# Minibinder design against 6,7-dimethyl-8-ribityllumazine synthase

The target was 6,7-dimethyl-8-ribityllumazine synthase, or possibly one domain of it, from unclassified Candidatus Peregrinibacteria.

Target sequence: MRIALIVSKFNPEITQRLLNGAYKGLQQHGLSESDYDTFIVPGAFDIPAVAQKLSQSKKYAGLITLGAVIRGETDHYRTVCDGVTYGIQKVSIENVTPILFGVLMCDTMDQARARSEDDESNKGFECAQGLFELLPYFNS

Starting binder sequence: GEERDRFLREIKERHPEPFERMLSLIDEAQENGDEDAFIELFRDVDKSQSSGELTKEEARAMYDYGQEQYEEFKEKFGLDDNR

Predicted structure:
Amino acid sequence: MRIALIVSKFNPEITQRLLNGAYKGLQQHGLSESDYDTFIVPGAFDIPAVAQKLSQSKKYAGLITLGAVIRGETDHYRTVCDGVTYGIQKVSIENVTPILFGVLMCDTMDQARARSEDDESNKGFECAQGLFELLPYFNS
Amino acid sequence: GEERDRFLREIKERHPEPFERMLSLIDEAQENGDEDAFIELFRDVDKSQSSGELTKEEARAMYDYGQEQYEEFKEKFGLDDNR
């Protein structure tokens, strides 16, 4: 089976730690580097379109999406978060593909750091665990 | 600040290779507008912490410095904060 990881560049301190957490979670389930592909996108808002292309390919049993959106001074934060959430869920439902939501949406960088530590609280690690709980419902 | 700068100098003396790699990647990013160099920077610091080459406190200081440089980079090259 193959898994796709889509990770945004923006806020790379956070997103790279999330990615490492996801890798560790997948490896804990017995996957190796040959079992997953990583796709890097500019920002979280770019994730849904790539997720759609990857889901349509039917190459992947599931996707993990990773990003970090930190609240700024404008309403762009809410717009980005709503668009990303809606887009990812739409792709998952329409393609009947499990897509784990690891896009952090935080008021502060410290909150994002707390969810990307090198331990089981890492959101990327958590997504990998959740993926394997979901896969039996999709892989018959 | 001055205390953080002192601690960074101590890290450079104790762990010259990872420190020099970080500086080289920052320079590459600043010269070329290459955001990917920061991706490599943060990945490298994470590996050095996981391997035990850097303590947790040392890795945190290097993350903080890298993040400050990334904020300056974003401003310099006009990257969108709401991506």

All structures and effects on binding described here were computed, not measured.

## Step 1: p.Ile39Val

This change was predicted to boost binding and entered the working design. In binder helix 3, valine packed against target Lys9 and Gln16 just as isoleucine had, so the smaller branched side chain apparently sufficed. Binder Ser50 also gained a hydrogen bond to target Asn20, perhaps through a small shift in docking.

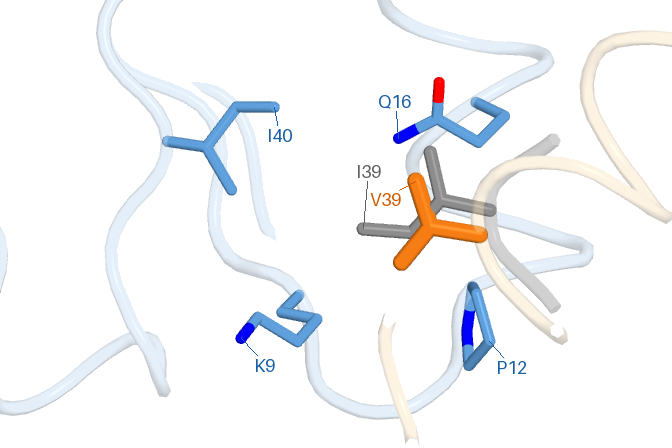
p.Ile39Val with target Lys9, Pro12 and Gln16, showing the old side chain in gray, the new one in orange and target residues in blue. Throughout, dashed lines are the polar contacts of just the one model drawn; some don't hold up in repeat predictions, and the text doesn't count them.

## Step 2: p.Phe42Leu + p.Lys56Tyr + p.Asp81Ile

The variant ranked far lower and was dropped. Binder Phe42, in helix 3, had rested against target Pro12, Glu13 and Gln16. Binder Lys56 in helix 4 had only grazed target Glu117, and Asp81 in the tail had packed against target Phe10. No reliable complex emerged. Losing the broad aromatic ring was a plausible cause, though the changes could not be separated.

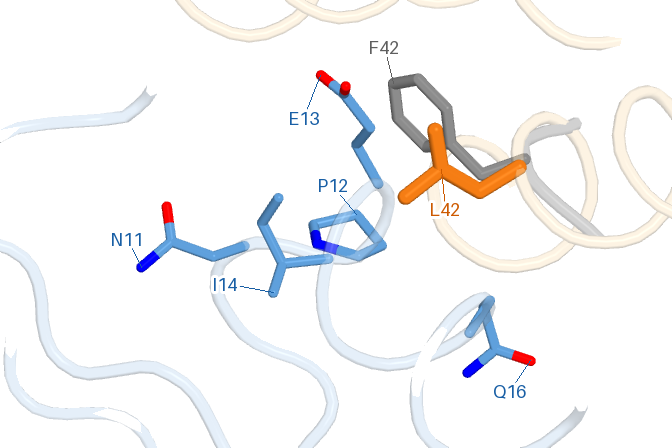
p.Phe42Leu, overlaid on the earlier design's pose, with target Pro12, Glu13 and Gln16.

## Step 3: p.Tyr63Trp

Tryptophan underperformed in silico, so tyrosine stayed. From binder helix 4, Tyr63 had packed against target Glu13 and Arg17 and hydrogen-bonded to the latter. Trp63 kept only the packing on Arg17, and binder Ser50 lost its hydrogen bonds to target Asn20 and Lys24. The larger ring may have crowded the site and shifted the binder.

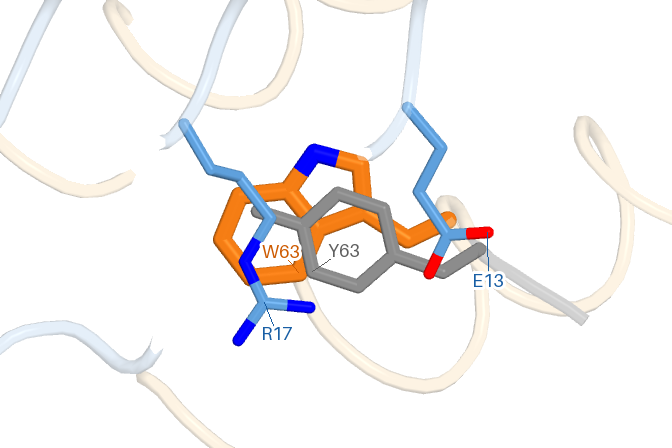
p.Tyr63Trp with target Glu13 and Arg17.

## Step 4: p.Tyr70Glu

This change was expected to reduce affinity sharply and was rejected. Binder Tyr70, in helix 4, had hydrogen-bonded to the backbone of target Asn11 while packing against Pro12. With glutamate, the binder could not be placed with confidence. Aromatic rings pack well on proline, and a carboxylate probably replaced neither that surface nor the hydrogen-donating hydroxyl.

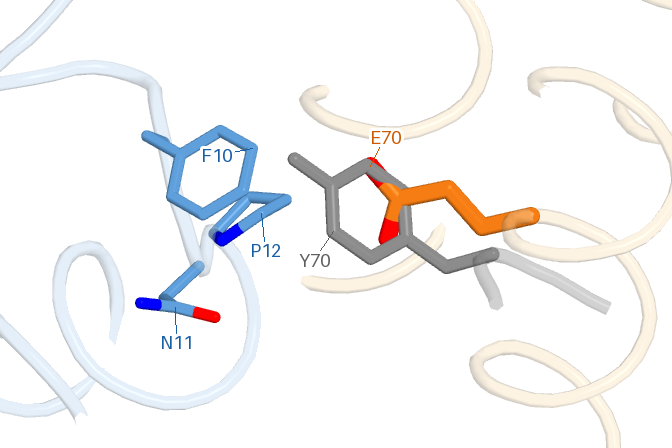
p.Tyr70Glu with target Phe10, Asn11 and Pro12.

## Step 5: p.Asp81Ala

Predicted binding was essentially unchanged, and aspartate was retained. In the binder's tail, Asp81 had packed against target Phe10, which alanine only brushed. Neither that packing nor the negative charge seemed to contribute much.

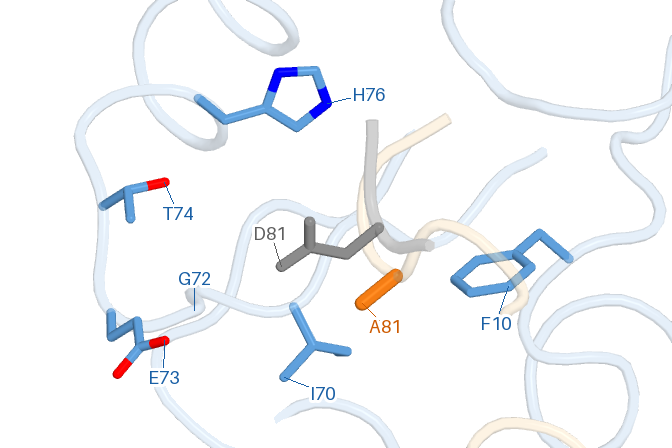
p.Asp81Ala with target Phe10, Gly72 and His76.

## Step 6: p.Arg60Asp + p.Tyr70Gln + p.Asp80Ile

Together these changes were predicted to diminish binding greatly, and none was kept. Binder Arg60, in helix 4, had formed salt bridges with target Glu13 and Glu117, despite lying near target Arg17 and Arg113. Binder Tyr70 had engaged target Asn11 and Pro12, while Asp80 in the tail had hardly reached target Phe10. The variant had no dependable docked structure. Charge reversal beside the glutamates and removal of the tyrosine ring could each have contributed.

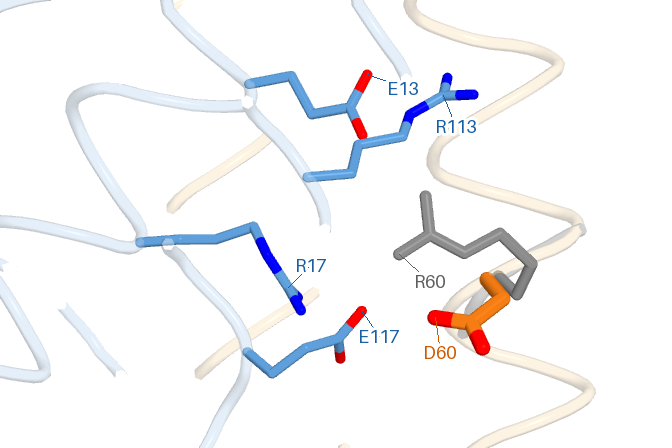
p.Arg60Asp, overlaid on the earlier design's pose, with target Glu13, Arg17, Arg113 and Glu117.

## Step 7: p.Phe38Pro

Proline ranked far lower and was discarded. Binder Phe38 had made only glancing contact with target Pro12, yet the variant yielded no trustworthy complex. Proline lacks the backbone NH that a helix needs, so it probably distorted helix 3, which also carried binder Val39 and Phe42.

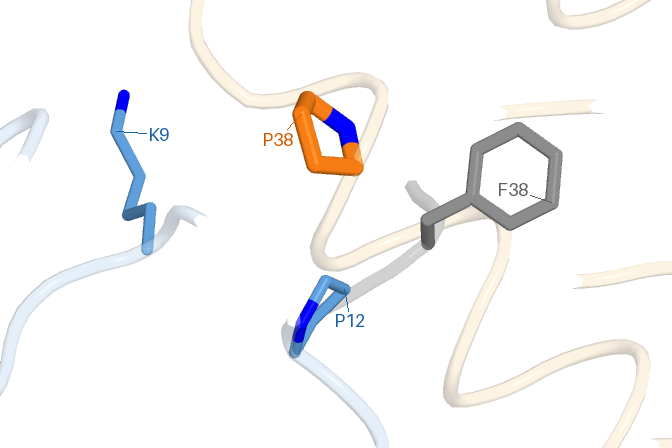
p.Phe38Pro with target Lys9 and Pro12.

## Step 8: p.Phe42Gly + p.Gln49Tyr + p.Arg60His

This combination underperformed badly in silico, leaving the working design as it was. It removed the packing of binder Phe42 on target Pro12, Glu13 and Gln16. It also replaced binder Gln49, a helix 3 hydrogen-bond partner of target Arg17, and binder Arg60, which had paired with target Glu13 and Glu117. Docking became uncertain. Glycine offers no side chain and histidine is short and mostly neutral, so several losses may have added up.

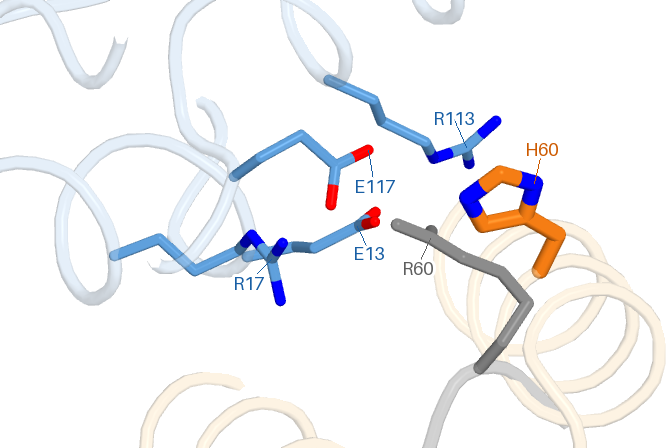
p.Arg60His with target Glu13, Arg17, Arg113 and Glu117.

## Step 9: p.Phe42Lys

On its own, this change was expected to reduce affinity severely, and it was not adopted. No convincing binding arrangement remained once lysine replaced the ring lying against target Pro12, Glu13 and Gln16. The negative charge of Glu13 apparently offered no rescue. As with the leucine and glycine variants, the result suggested a need for a broad, flat, nonpolar side chain.

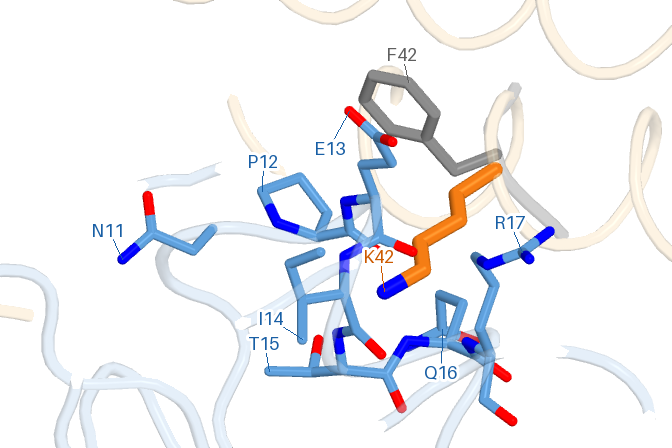
p.Phe42Lys, overlaid on the earlier design's pose, with target Pro12, Glu13, Gln16 and Arg17.

## Step 10: p.Tyr63Ser

Serine outperformed tyrosine in silico and joined the working design. It gave up the packing and hydrogen bond to target Arg17 and scarcely reached target Glu13. Binder Asp46 and Ser50 also lost their hydrogen bonds to target Asn20, Asp46 lost its packing there, and binder Asp64 came near the like-charged target Glu13. These contacts did not explain the gain. Taken with the tryptophan result, it suggested that less bulk suited position 63.

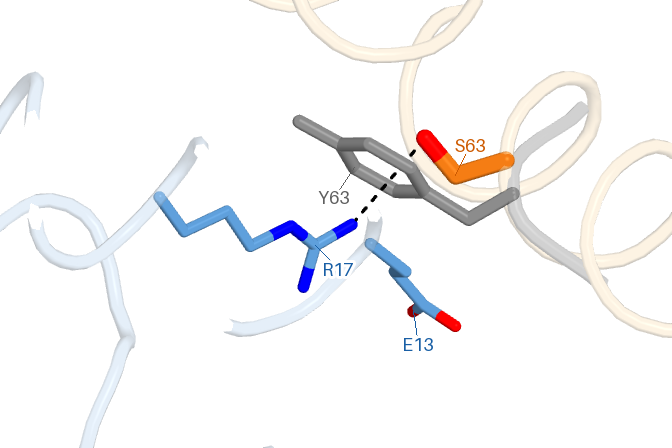
p.Tyr63Ser with target Glu13 and Arg17.

## Step 11: p.Glu40Leu

The variant ranked about level with the working design and was not carried forward. Neither residue at this position in binder helix 3 made lasting contact with the target, so the added hydrophobic surface presumably had nothing to bind.

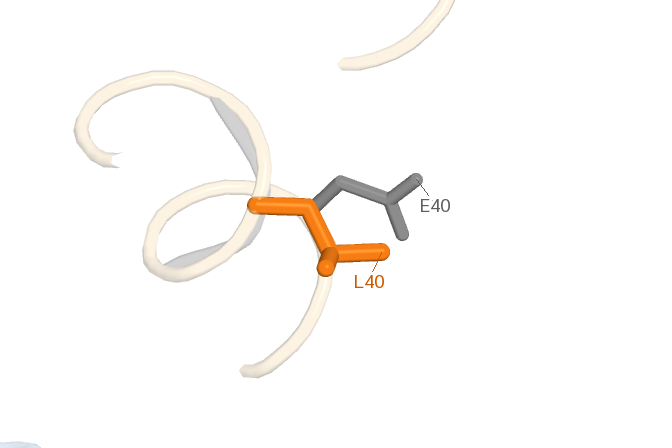
p.Glu40Leu, with no target residue near enough to be drawn.

## Step 12: p.Ser50Asn

Little change in affinity was expected, and serine stayed for this step. Binder Ser50 had by now only skimmed target Asn20 and Lys24, whereas the longer asparagine hydrogen-bonded to both. Exposed hydrogen bonds often just replace bonds to water, which may be why these brought no clear benefit.

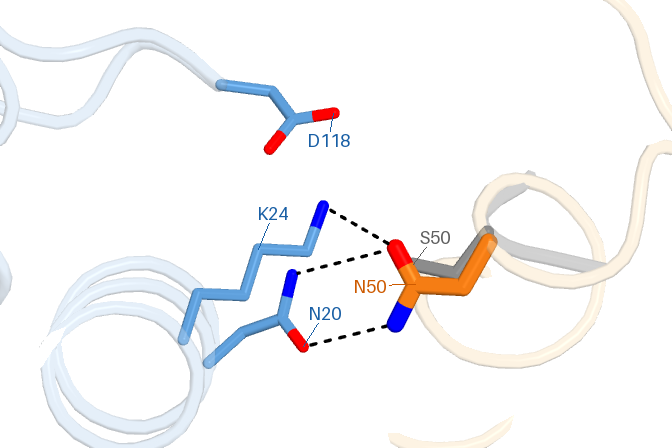
p.Ser50Asn with target Asn20, Lys24 and Asp118.

## Step 13: p.Asp46Asn + p.Ser50Asn + p.Ala59Lys

This set was expected to enhance affinity, and all three changes entered the working design. In binder helix 3, Asp46 had made only marginal contact with target Gln16 and Arg17. Asn46, whose amide can donate hydrogen bonds, bonded to the backbone of Gln16 and packed against target Asn20. Binder Asn50 again bonded to target Asn20 and Lys24. In helix 4, binder Ala59 had lacked a stable partner, while Lys59 lay near the like-charged target Arg17.

Elsewhere, binder Gln49 gained a hydrogen bond to target Asp118, and binder Gln67 packed against target Met109. The hydrogen bond from binder Arg43 to target Gln16 disappeared, as did the salt bridge from binder Asp64 to target Arg113. Since p.Ser50Asn alone had been neutral, the gain probably required at least one of the other changes, but neither was tested singly.

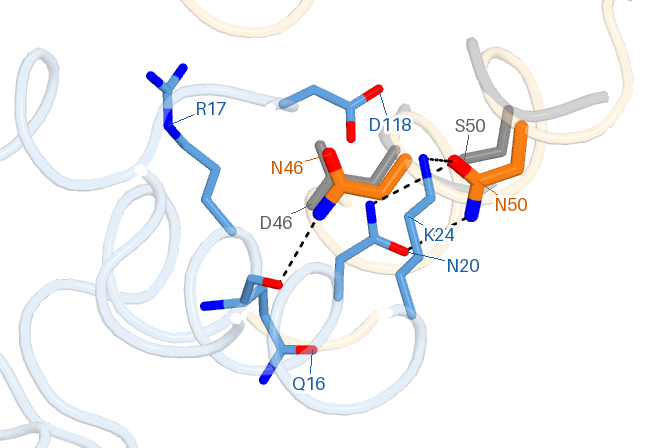
p.Asp46Asn and p.Ser50Asn with target Gln16, Arg17, Asn20 and Lys24.

## Step 14: p.Arg43Gln + p.Gln49Glu + p.Asp64Glu

A steep fall in binding was predicted, and the set was rejected. In binder helix 3, Arg43 had grazed target Gln16 and Ile40, whereas Gln43 packed against Gln16 and hydrogen-bonded to it. Binder Glu64 made no lasting contact, ending the approach of Asp64 to target Glu13. Binder Glu49, however, exchanged the hydrogen bond to target Asp118 for a like-charge pairing. That repulsion may have outweighed the apparent gains, although no change was isolated.

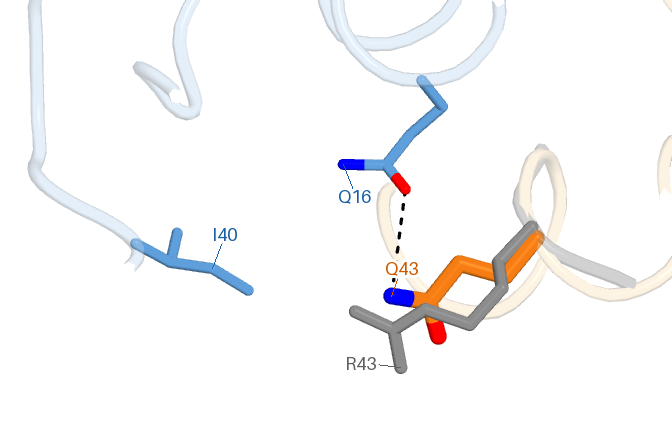
p.Arg43Gln with target Gln16 and Ile40.

## Step 15: p.Gln67Asn

Asparagine ranked lower, so glutamine remained. From binder helix 4, Gln67 had packed against target Glu13 and Met109. Asn67, one methylene shorter, reached only Glu13, and binder Arg83 lost its backbone hydrogen bond to the backbone of target Phe45. The position seemed to need glutamine's length.

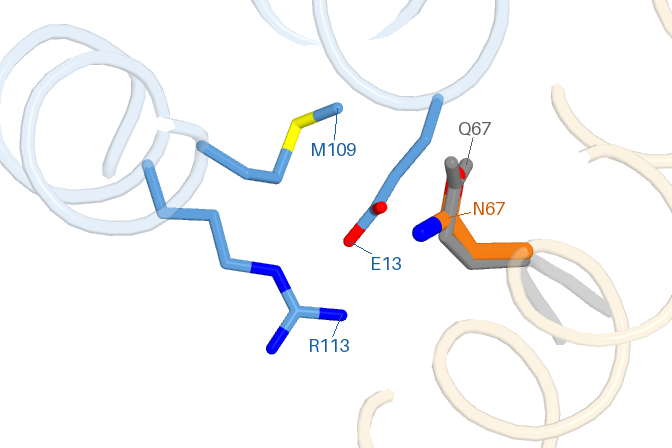
p.Gln67Asn with target Glu13, Met109 and Arg113.

## Step 16: p.Arg43Gln + p.Tyr65Asp + p.Glu68Asp

These changes underperformed by a wide margin in silico and were set aside. Binder Arg43 had lightly touched target Gln16 and Ile40, while binder Tyr65 and Glu68 had no persistent target partners. The variant could not be docked reliably. Aspartate is a poor helix former and may have destabilized helix 4. However, p.Arg43Gln had also featured in the sharp drop at step 14, so it could not be ruled out.

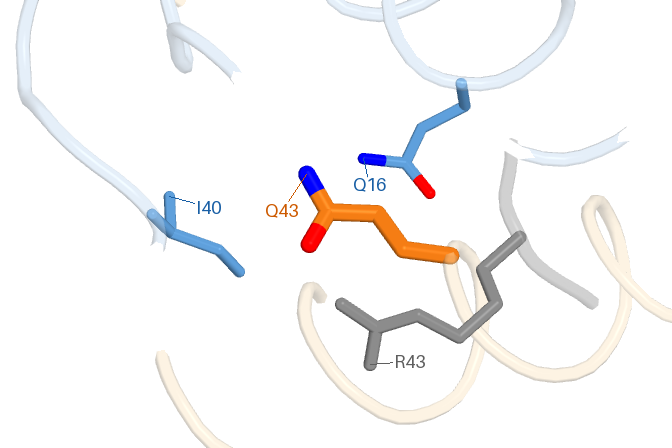
p.Arg43Gln, overlaid on the earlier design's pose, with target Gln16 and Ile40.

## Step 17: p.Glu75Arg

This charge reversal in binder helix 4 was predicted to diminish binding and was not kept. Neither side chain consistently touched the target. Binder Gln67 nevertheless lost its packing on target Met109, and binder Asp81 its packing on target Phe10. The effect was probably indirect, perhaps a shift of the helix and tail.

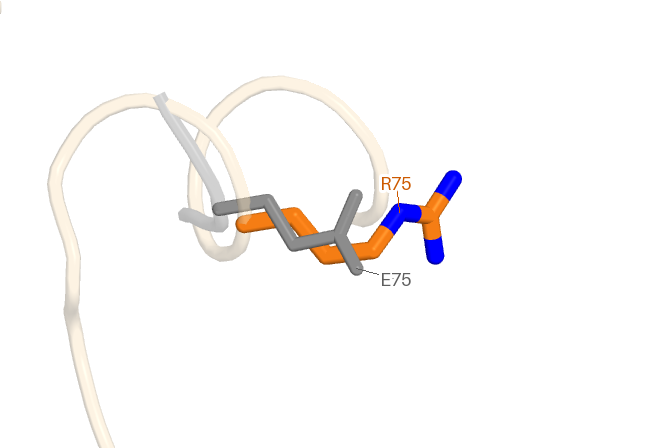
p.Glu75Arg, with no target residue near enough to be drawn.

## The final design

The best design came from step 13 and carried p.Ile39Val + p.Asp46Asn + p.Ser50Asn + p.Ala59Lys + p.Tyr63Ser. It ranked far higher than the starting binder, and its interface was predicted with confidence.

Final binder sequence: GEERDRFLREIKERHPEPFERMLSLIDEAQENGDEDAFVELFRDVNKSQNSGELTKEEKRAMSDYGQEQYEEFKEKFGLDDNR

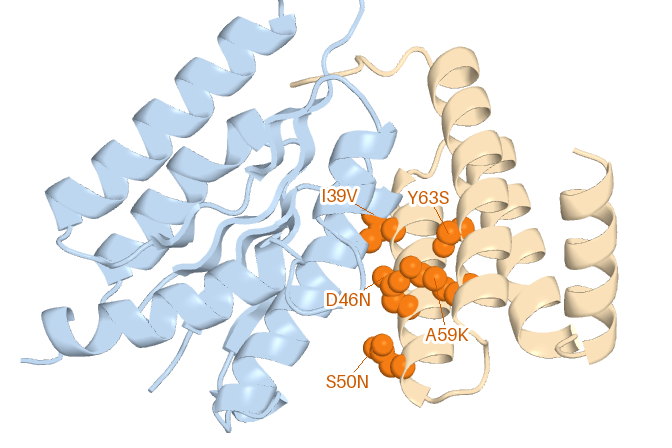
The whole final complex, with the target in pale blue, the binder in pale orange and side chains that differ from the start as orange spheres.

## What the predictions favored

The predictions favored aromatic binder residues around target Pro12: Phe42, which also covered target Glu13 and Gln16, and Tyr70, which also bonded to the backbone of target Asn11. Valine suited binder position 39 beside target Lys9, a small serine suited 63, and glutamine at 67 had the reach for target Met109.

Along binder helix 3, the best design used neutral amides: Asn46 at target Gln16 and Asn20, Gln49 at Asp118, and Asn50 at Asn20 and Lys24. Binder Asp36 and Arg60 formed salt bridges with target Lys9 and Glu117, respectively. None of these residues was shown to improve predicted binding by itself.

The predictions disfavored losing the ring at binder position 42 or 70, adding bulk at 63, shortening 67, and placing proline at 38 or arginine at 75. With less certainty, because they came only in combinations, they also argued against replacing binder Arg43 or Arg60, an acid facing target Asp118, and aspartates at binder positions 65 and 68.